# A nanobody against an Lrp/AsnC family regulator

The target is an Lrp/AsnC family transcriptional regulator from Phocaeicola paurosaccharolyticus. The site consists of a helical stretch, a short loop and the β-strand that follows it. The binder is a nanobody (VHH).

Target sequence: MYTAIVDADRIDRGFTVYCNIGFKQINRSLTDEFREQANSWDEVTECYNVSGDFDFIMKVSVQGMKEYQEFILHKVGALEYVSRIQSIFVMETLKQSYGVRL

Starting binder sequence: QVQLVESGGGLVQAGGSLRLSCTASGYTESILLWAWYRQAPGKERELVAAIGENGRGPYADSVKGRFTISRDNTKNTVSLQMDSLKPEDTAVYYCNATFAIDYYLFFYFFWGQGTQVTVSS

All structures and binding effects here are model predictions, and experiments might show something different. Numbering is sequential along each chain and follows no antibody scheme. Target residues are always labelled as such, and all others belong to the binder.

In the starting design, CDR3 runs alongside the target strand, with Leu105, Phe107 and Phe109 making backbone hydrogen bonds to target Ser87, Ile85 and Ser83, respectively. Leu32 and Leu33 of CDR1 join Thr98 of CDR3 around target Leu73. From the framework, Tyr37 rests against target Ala78, while Arg45 and Trp111 meet target Glu80, the arginine through a salt bridge.

Each variant is built on the running best and compared with it. Its mutations carry forward only if it ranks better.

## The helix face

P58R+F107Y ranks better and becomes the running best. In CDR2, Pro58 only grazes target His74, whereas the long, positive Arg58 hydrogen-bonds to it and forms a salt bridge with target Glu70. In CDR3, Tyr107 keeps the backbone pairing and the packing against target Ile72 and Ile85, adding a hydrogen bond to target Gln69 and contact with target Leu73. Tyr104 loses its packing against target Gln69 and its bond to target Ser87. The new polar contacts plausibly outweigh that loss, though neither mutation can be credited alone.

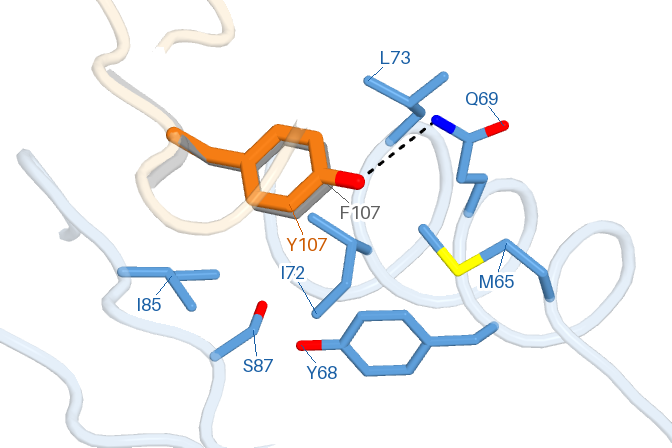
F107Y beside target Gln69, Ile72, Leu73 and Ile85, with the old side chain in gray, the new one in orange and target residues in blue. Here and below, any dashes link polar atoms that lie close in one sampled model; the text counts only contacts that most of the models share.

With T98V+Y104G, predicted affinity rises again, and both CDR3 mutations are kept. Val98 sits against target Leu73 as threonine does, but offers that greasy side chain a methyl in place of a hydroxyl. Tyr104 makes only glancing contacts at this stage, and glycine restores the backbone hydrogen bond to target Ser87, although Leu105 comes away from target Phe89. A better hydrophobic match, a freer backbone or both could be responsible.

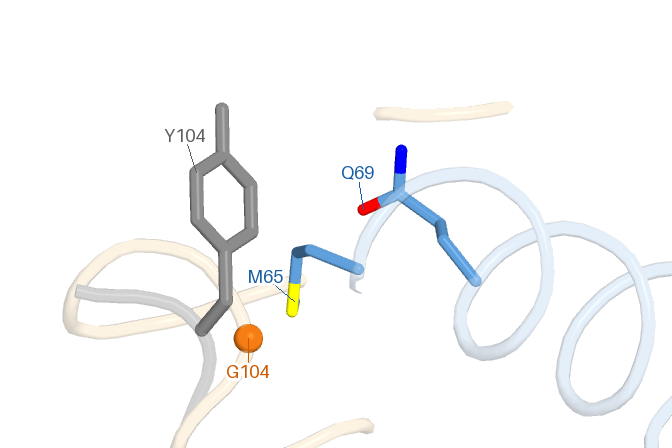
Y104G near target Met65 and Gln69.

## CDR3 along the target strand

F106E+F109V ranks worse. Glu106 lies against target Gln86 as phenylalanine does, and adds a hydrogen bond to it. Val109 holds the backbone pairing with target Ser83 and still touches target Gly77 and Val82, but no longer reaches target Ile85. Lost hydrophobic packing is a plausible cost, although the two mutations are not separated here.

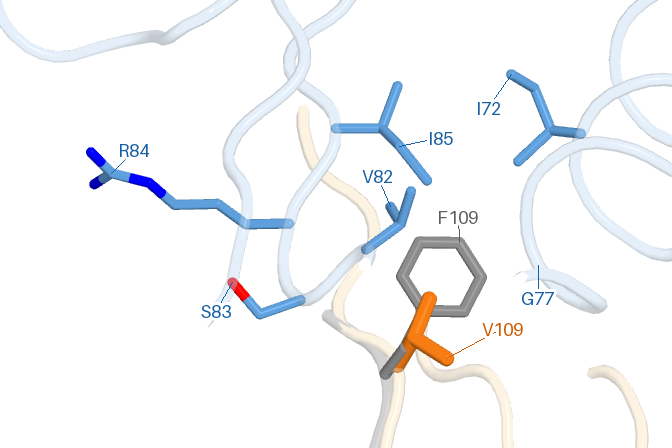
F109V among target Ile72, Gly77, Val82, Ser83 and Ile85.

L105A is predicted to be damaging. Both leucine and alanine pair through the backbone with target Ser87, so the contacts do not explain the difference. Leucine may help to shield that bond or to keep this part of CDR3 extended.

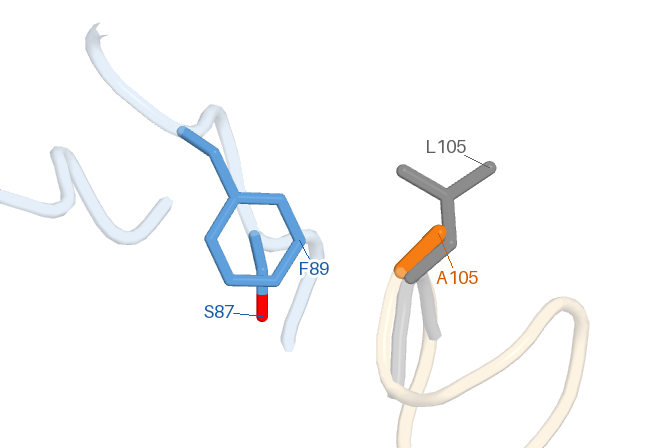
L105A next to target Ser87 and Phe89.

Predicted affinity falls sharply with G104S. Serine retains the backbone bond to target Ser87 and adds a hydrogen bond to target Gln69, while Leu105 regains target Phe89. These gains give no hint of the penalty. One possibility is that the loop needs a backbone conformation here that glycine, having no side chain, adopts most easily.

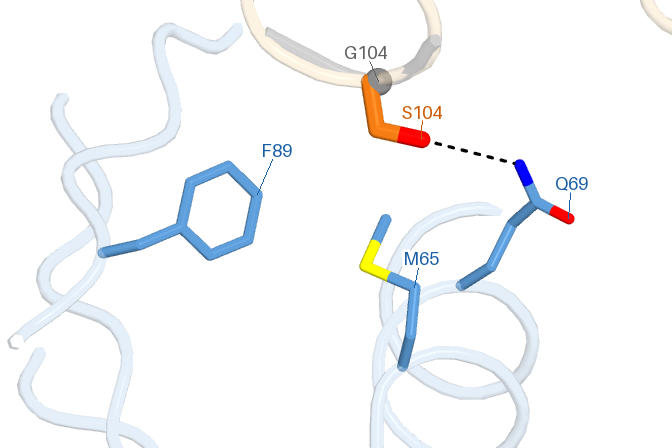
G104S with target Met65, Gln69 and Phe89.

F109D ranks far worse. Phe109 fills a largely nonpolar patch formed by target Gly77, Val82, Ser83 and Ile85. The aspartate variant cannot be placed reliably on the target, so its contacts are unknown. Removing the ring and pulling a charged group out of water would both probably be costly at such a patch.

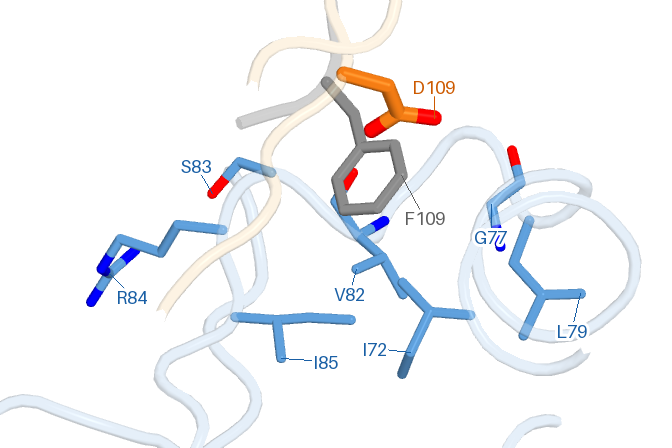
F109D laid onto the earlier design's pose, near target Ile72, Gly77, Val82 and Ile85.

Y107N is also predicted to be severely damaging. Tyr107 spans helix and strand, touching target Gln69, Ile72 and Ile85, and with asparagine no dependable binding arrangement emerges. A short amide can form hydrogen bonds, but presumably cannot cover the two isoleucines as a ring does.

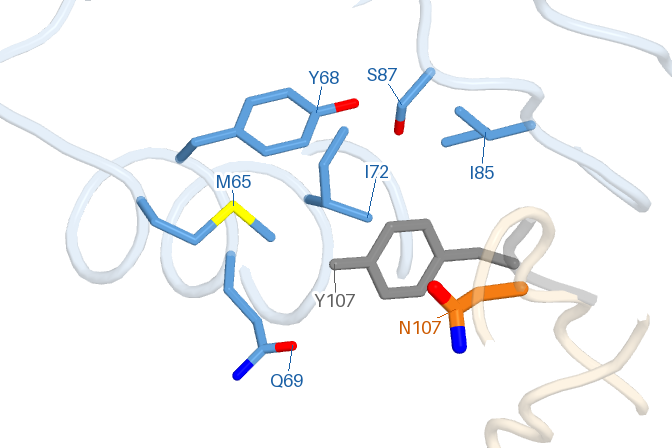
Y107N overlaid on the earlier design's pose, with target Gln69, Ile72 and Ile85.

Y103F is predicted to be tolerated, ranking about level, and the running best keeps its tyrosine. Either ring merely brushes target Met65, which suggests that the hydroxyl contributes little at this edge of the interface.

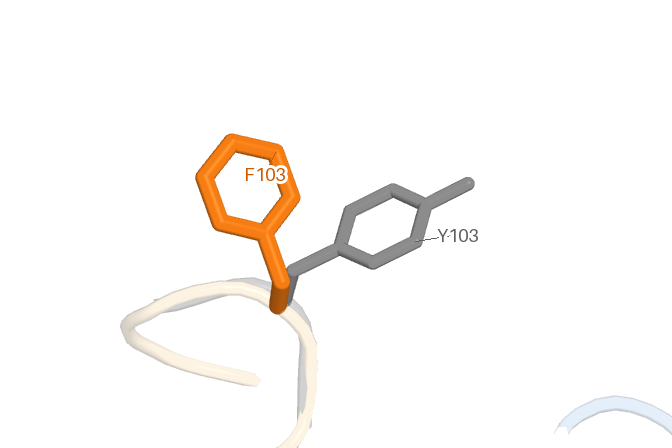
Y103F, with no target residue close enough to be drawn.

F99E+F109V leaves the ranking essentially unchanged and is not carried forward. Position 99 of CDR3 has no lasting contact with the target as either residue. Val109 again gives up target Ile85, and Arg58 loses its packing against target His74. Meanwhile Asn96 gains a hydrogen bond to the backbone of target Gly77, and Trp111 reaches target Ala78. These gains may offset the losses, so the result does not show that valine alone is harmless.

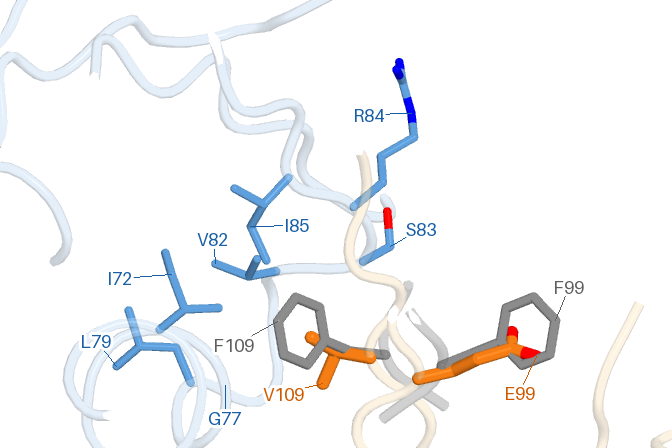
F99E+F109V, shown with target Gly77, Val82, Ser83 and Ile85.

For Y103R+F109L, predicted affinity falls steeply. The variant has no trustworthy placement from which to read new contacts. It puts a charge at a position that skims target Met65, and swaps the flat ring against target Val82 and Ile85 for a branched side chain. Either change, or the combination, could be at fault.

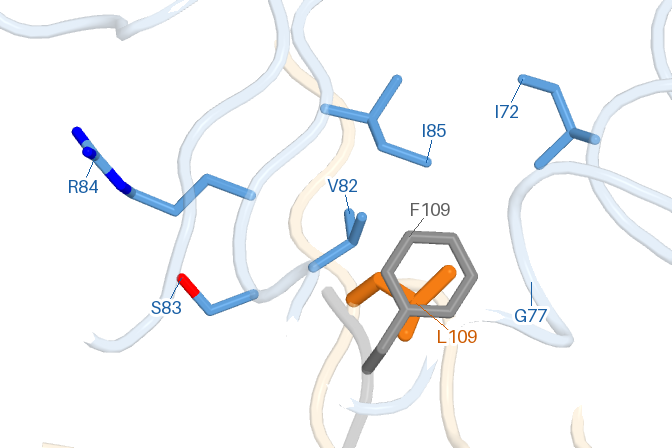
F109L beside target Ile72, Gly77, Val82 and Ile85.

Y107L ranks far worse, and the model finds no convincing way to seat it. Leucine is hydrophobic, as target Ile72 and Ile85 are, but lacks the reach and flat face of tyrosine as well as its means of bonding to target Gln69. Together with the asparagine result, this suggests that position 107 depends on an aromatic shape.

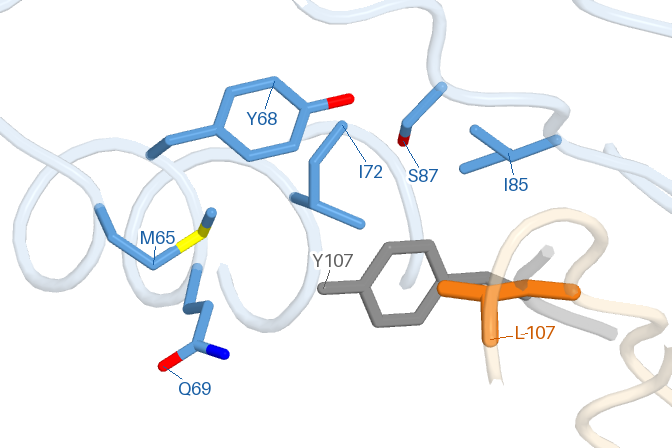
Y107L among target Tyr68, Gln69, Ile72 and Ile85.

## CDR3 between helix and strand

V98Y is predicted to be strongly damaging. Val98 fits against target Leu73, whereas tyrosine meets target Gln69 and the whole binder shifts. Leu32 leaves target Leu73, Arg58 loses its packing against target His74, and Tyr37 trades target Ala78 for target Gly77 and a bond to the backbone of target Leu73. Arg45 also ends up near the like charge of target Lys24. The ring seems too large for a space that accepts threonine or valine.

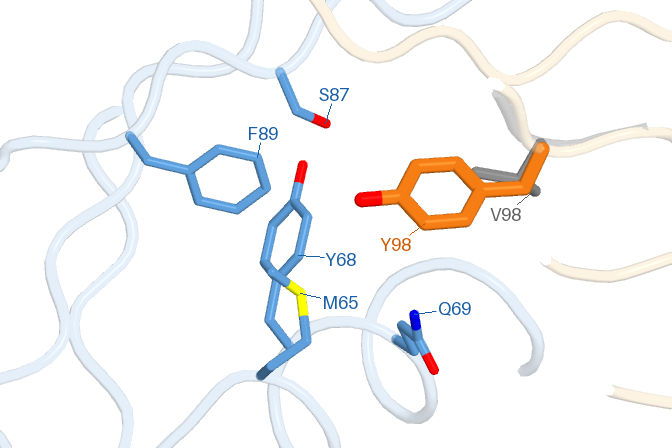
V98Y with the old binder laid onto the new pose, near target Met65, Tyr68 and Gln69.

G104L+F106T ranks worse. Leu104 loses the backbone bond to target Ser87 and scarcely reaches target Gln69, while Thr106 turns the packing against target Gln86 into a faint touch. The neighbours rearrange too. Tyr107 and Phe109 gain target Leu73 and Leu105 gains target Phe89, but Val98, Tyr107 and Phe109 lose their packing against target Leu73, Ile85 and Val82, respectively. This fits a preference for glycine at 104, though the missing ring at 106 may share the blame.

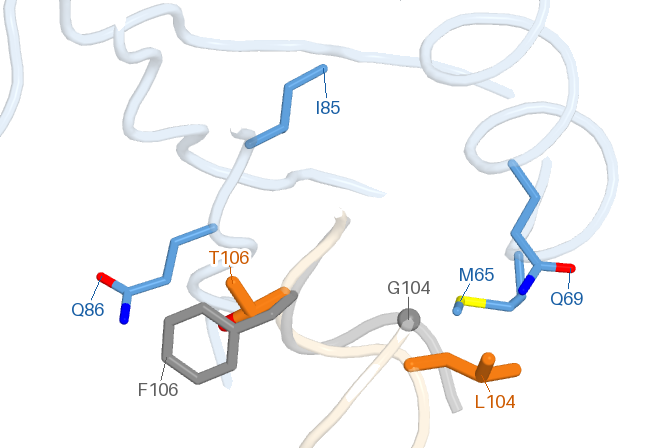
G104L+F106T alongside target Met65, Gln69, Ile85 and Gln86.

N96H is predicted to be advantageous and joins the running best. At the base of CDR3, asparagine hardly touches target Gly77, whereas histidine hydrogen-bonds to its backbone. Phe109 also extends its packing to target Ile72 and Arg84. Glycine leaves the target backbone accessible, and the larger histidine plausibly reaches it more readily while helping the phenylalanine to settle.

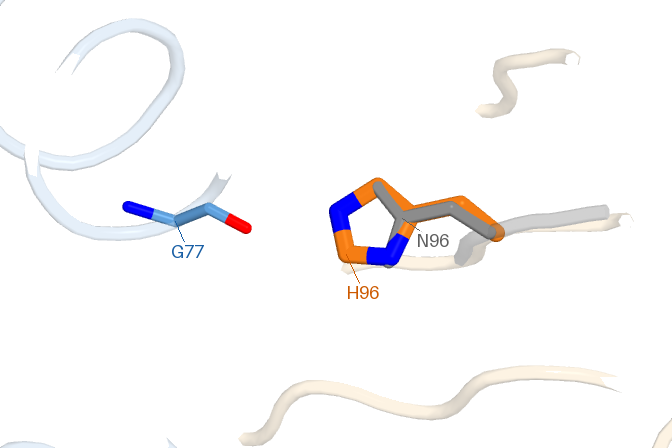
N96H facing target Gly77.

F109V, now on its own, lowers predicted affinity. Valine keeps the backbone pairing and the contacts with target Gly77 and Ser83, but loses target Ile72, Val82, Arg84 and Ile85. Arg58 also stops packing against target His74. With the mutation isolated, the likely lesson is that strand pairing cannot make up for the broad coverage of the ring, at least with His96 present.

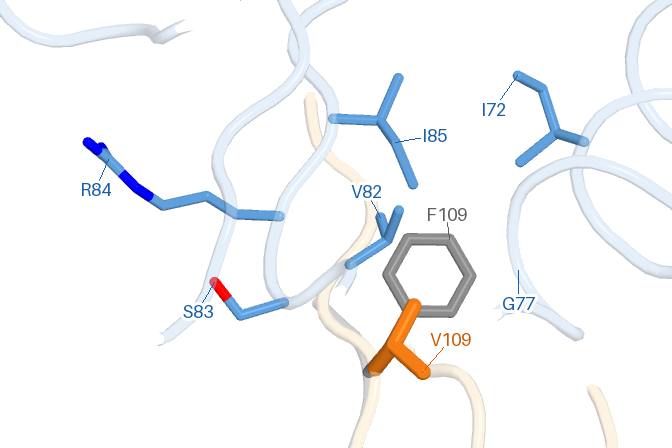
F109V with target Ile72, Gly77, Val82, Arg84 and Ile85.

## Around target Ile72 and Leu73

G52L ranks better and is carried forward. Gly52 in CDR2 has no persistent contact with the target, and leucine just reaches target Leu73. So light a touch explains little by itself. The new side chain may round out the hydrophobic cluster there or steady the binder's own loops.

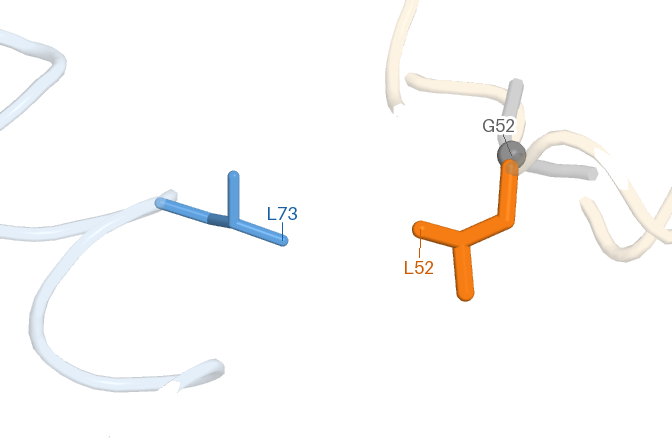
G52L near target Leu73.

Y107I brings a large fall in predicted affinity. Isoleucine preserves the backbone bond to target Ile85 but none of tyrosine's packing against target Gln69, Ile72 and Ile85. The losses spread, as Leu32 parts from target Gln69, Leu33 from target His74, and Gly104 from target Ser87. As with leucine, an aliphatic side chain appears unable to stand in for the ring.

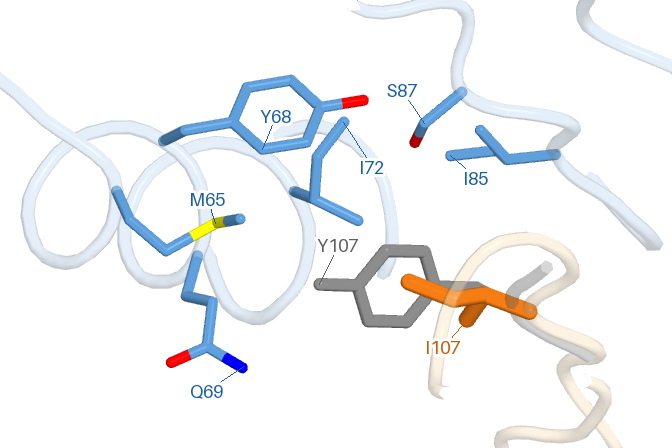
Y107I beside target Gln69, Ile72, Ile85 and Ser87.

L33A+L52G ranks worse. In CDR1, Leu33 covers target Leu73 and His74, while alanine reaches only the former. Returning to Gly52 removes the light contact with target Leu73, and Trp111 loses target Ala78. The reversion undoes an earlier gain and could account for the decline, so the cost of Ala33 itself is uncertain.

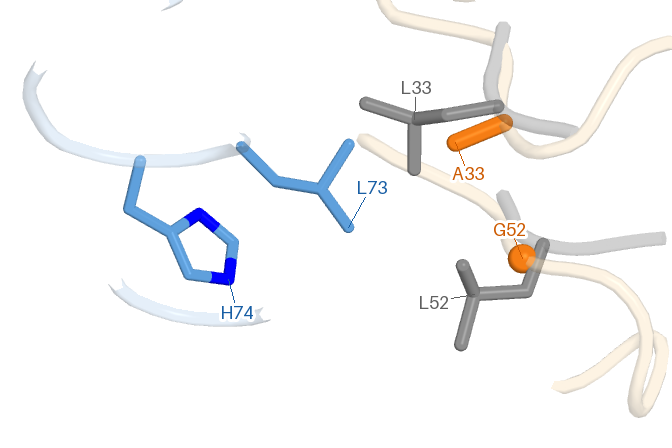
L33A+L52G with target Leu73 and His74.

Y107D+Y108W is predicted to be highly damaging, and no reliable complex is obtained. In the running best, Tyr107 covers target Ile72 and Ile85, and Tyr108 lies along target Arg84. A short, charged aspartate at 107 is the likelier cause, given the other substitutions that remove this ring, but tryptophan at 108 is never tested alone.

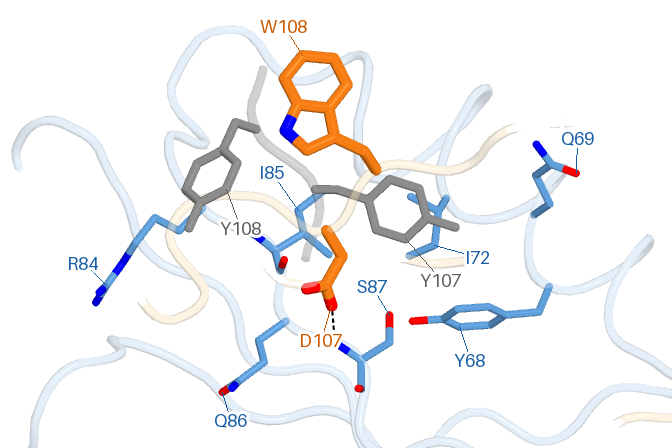
Y107D+Y108W near target Gln69, Ile72, Arg84 and Ile85.

## The whole interface

The best design overall carries G52L+P58R+N96H+T98V+Y104G+F107Y. It ranks far better than the starting design, and its interface is predicted with confidence.

Final binder sequence: QVQLVESGGGLVQAGGSLRLSCTASGYTESILLWAWYRQAPGKERELVAAILENGRGRYADSVKGRFTISRDNTKNTVSLQMDSLKPEDTAVYYCHAVFAIDYGLFYYFFWGQGTQVTVSS

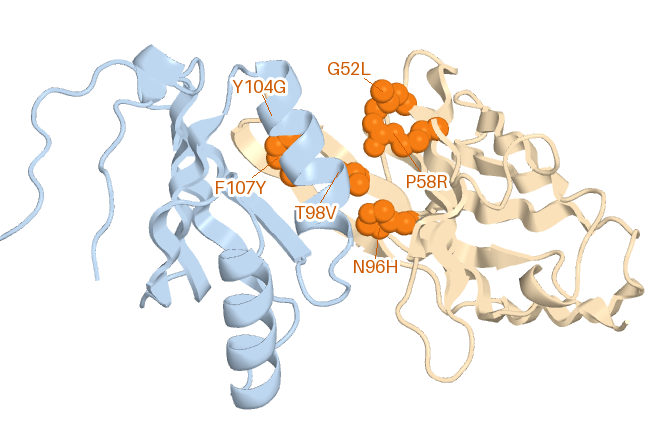
The whole final complex, with the target in pale blue, the binder in pale orange and the side chains that differ from the start as orange spheres.

The predictions favor a binder whose CDR3 pairs with the target strand through the backbones of positions 105, 107 and 109, and sets aromatic rings between that strand and the helix. Tyr107 covers target Gln69, Ile72 and Ile85, while Phe109 fills the patch around target Gly77, Val82 and Ile85. Glycine is preferred at 104, and leucine over alanine at 105. Phe106 and Tyr108 lie against target Gln86 and Arg84, though neither is tested in isolation.

Around target Leu73, the favored side chains are nonpolar: a compact valine at 98 and leucines at 32, 33 and 52. Polar partners border this core, with Arg58 at target Glu70 and His74, His96 at the backbone of target Gly77, and Arg45 at target Glu80. Arg45 and its framework companions Tyr37 and Trp111, which both touch target Ala78, are never varied.

The predictions argue against aliphatic or small polar residues at 107, a small or charged residue at 109, a bulky ring at 98 and a side chain at 104, even one that adds a hydrogen bond.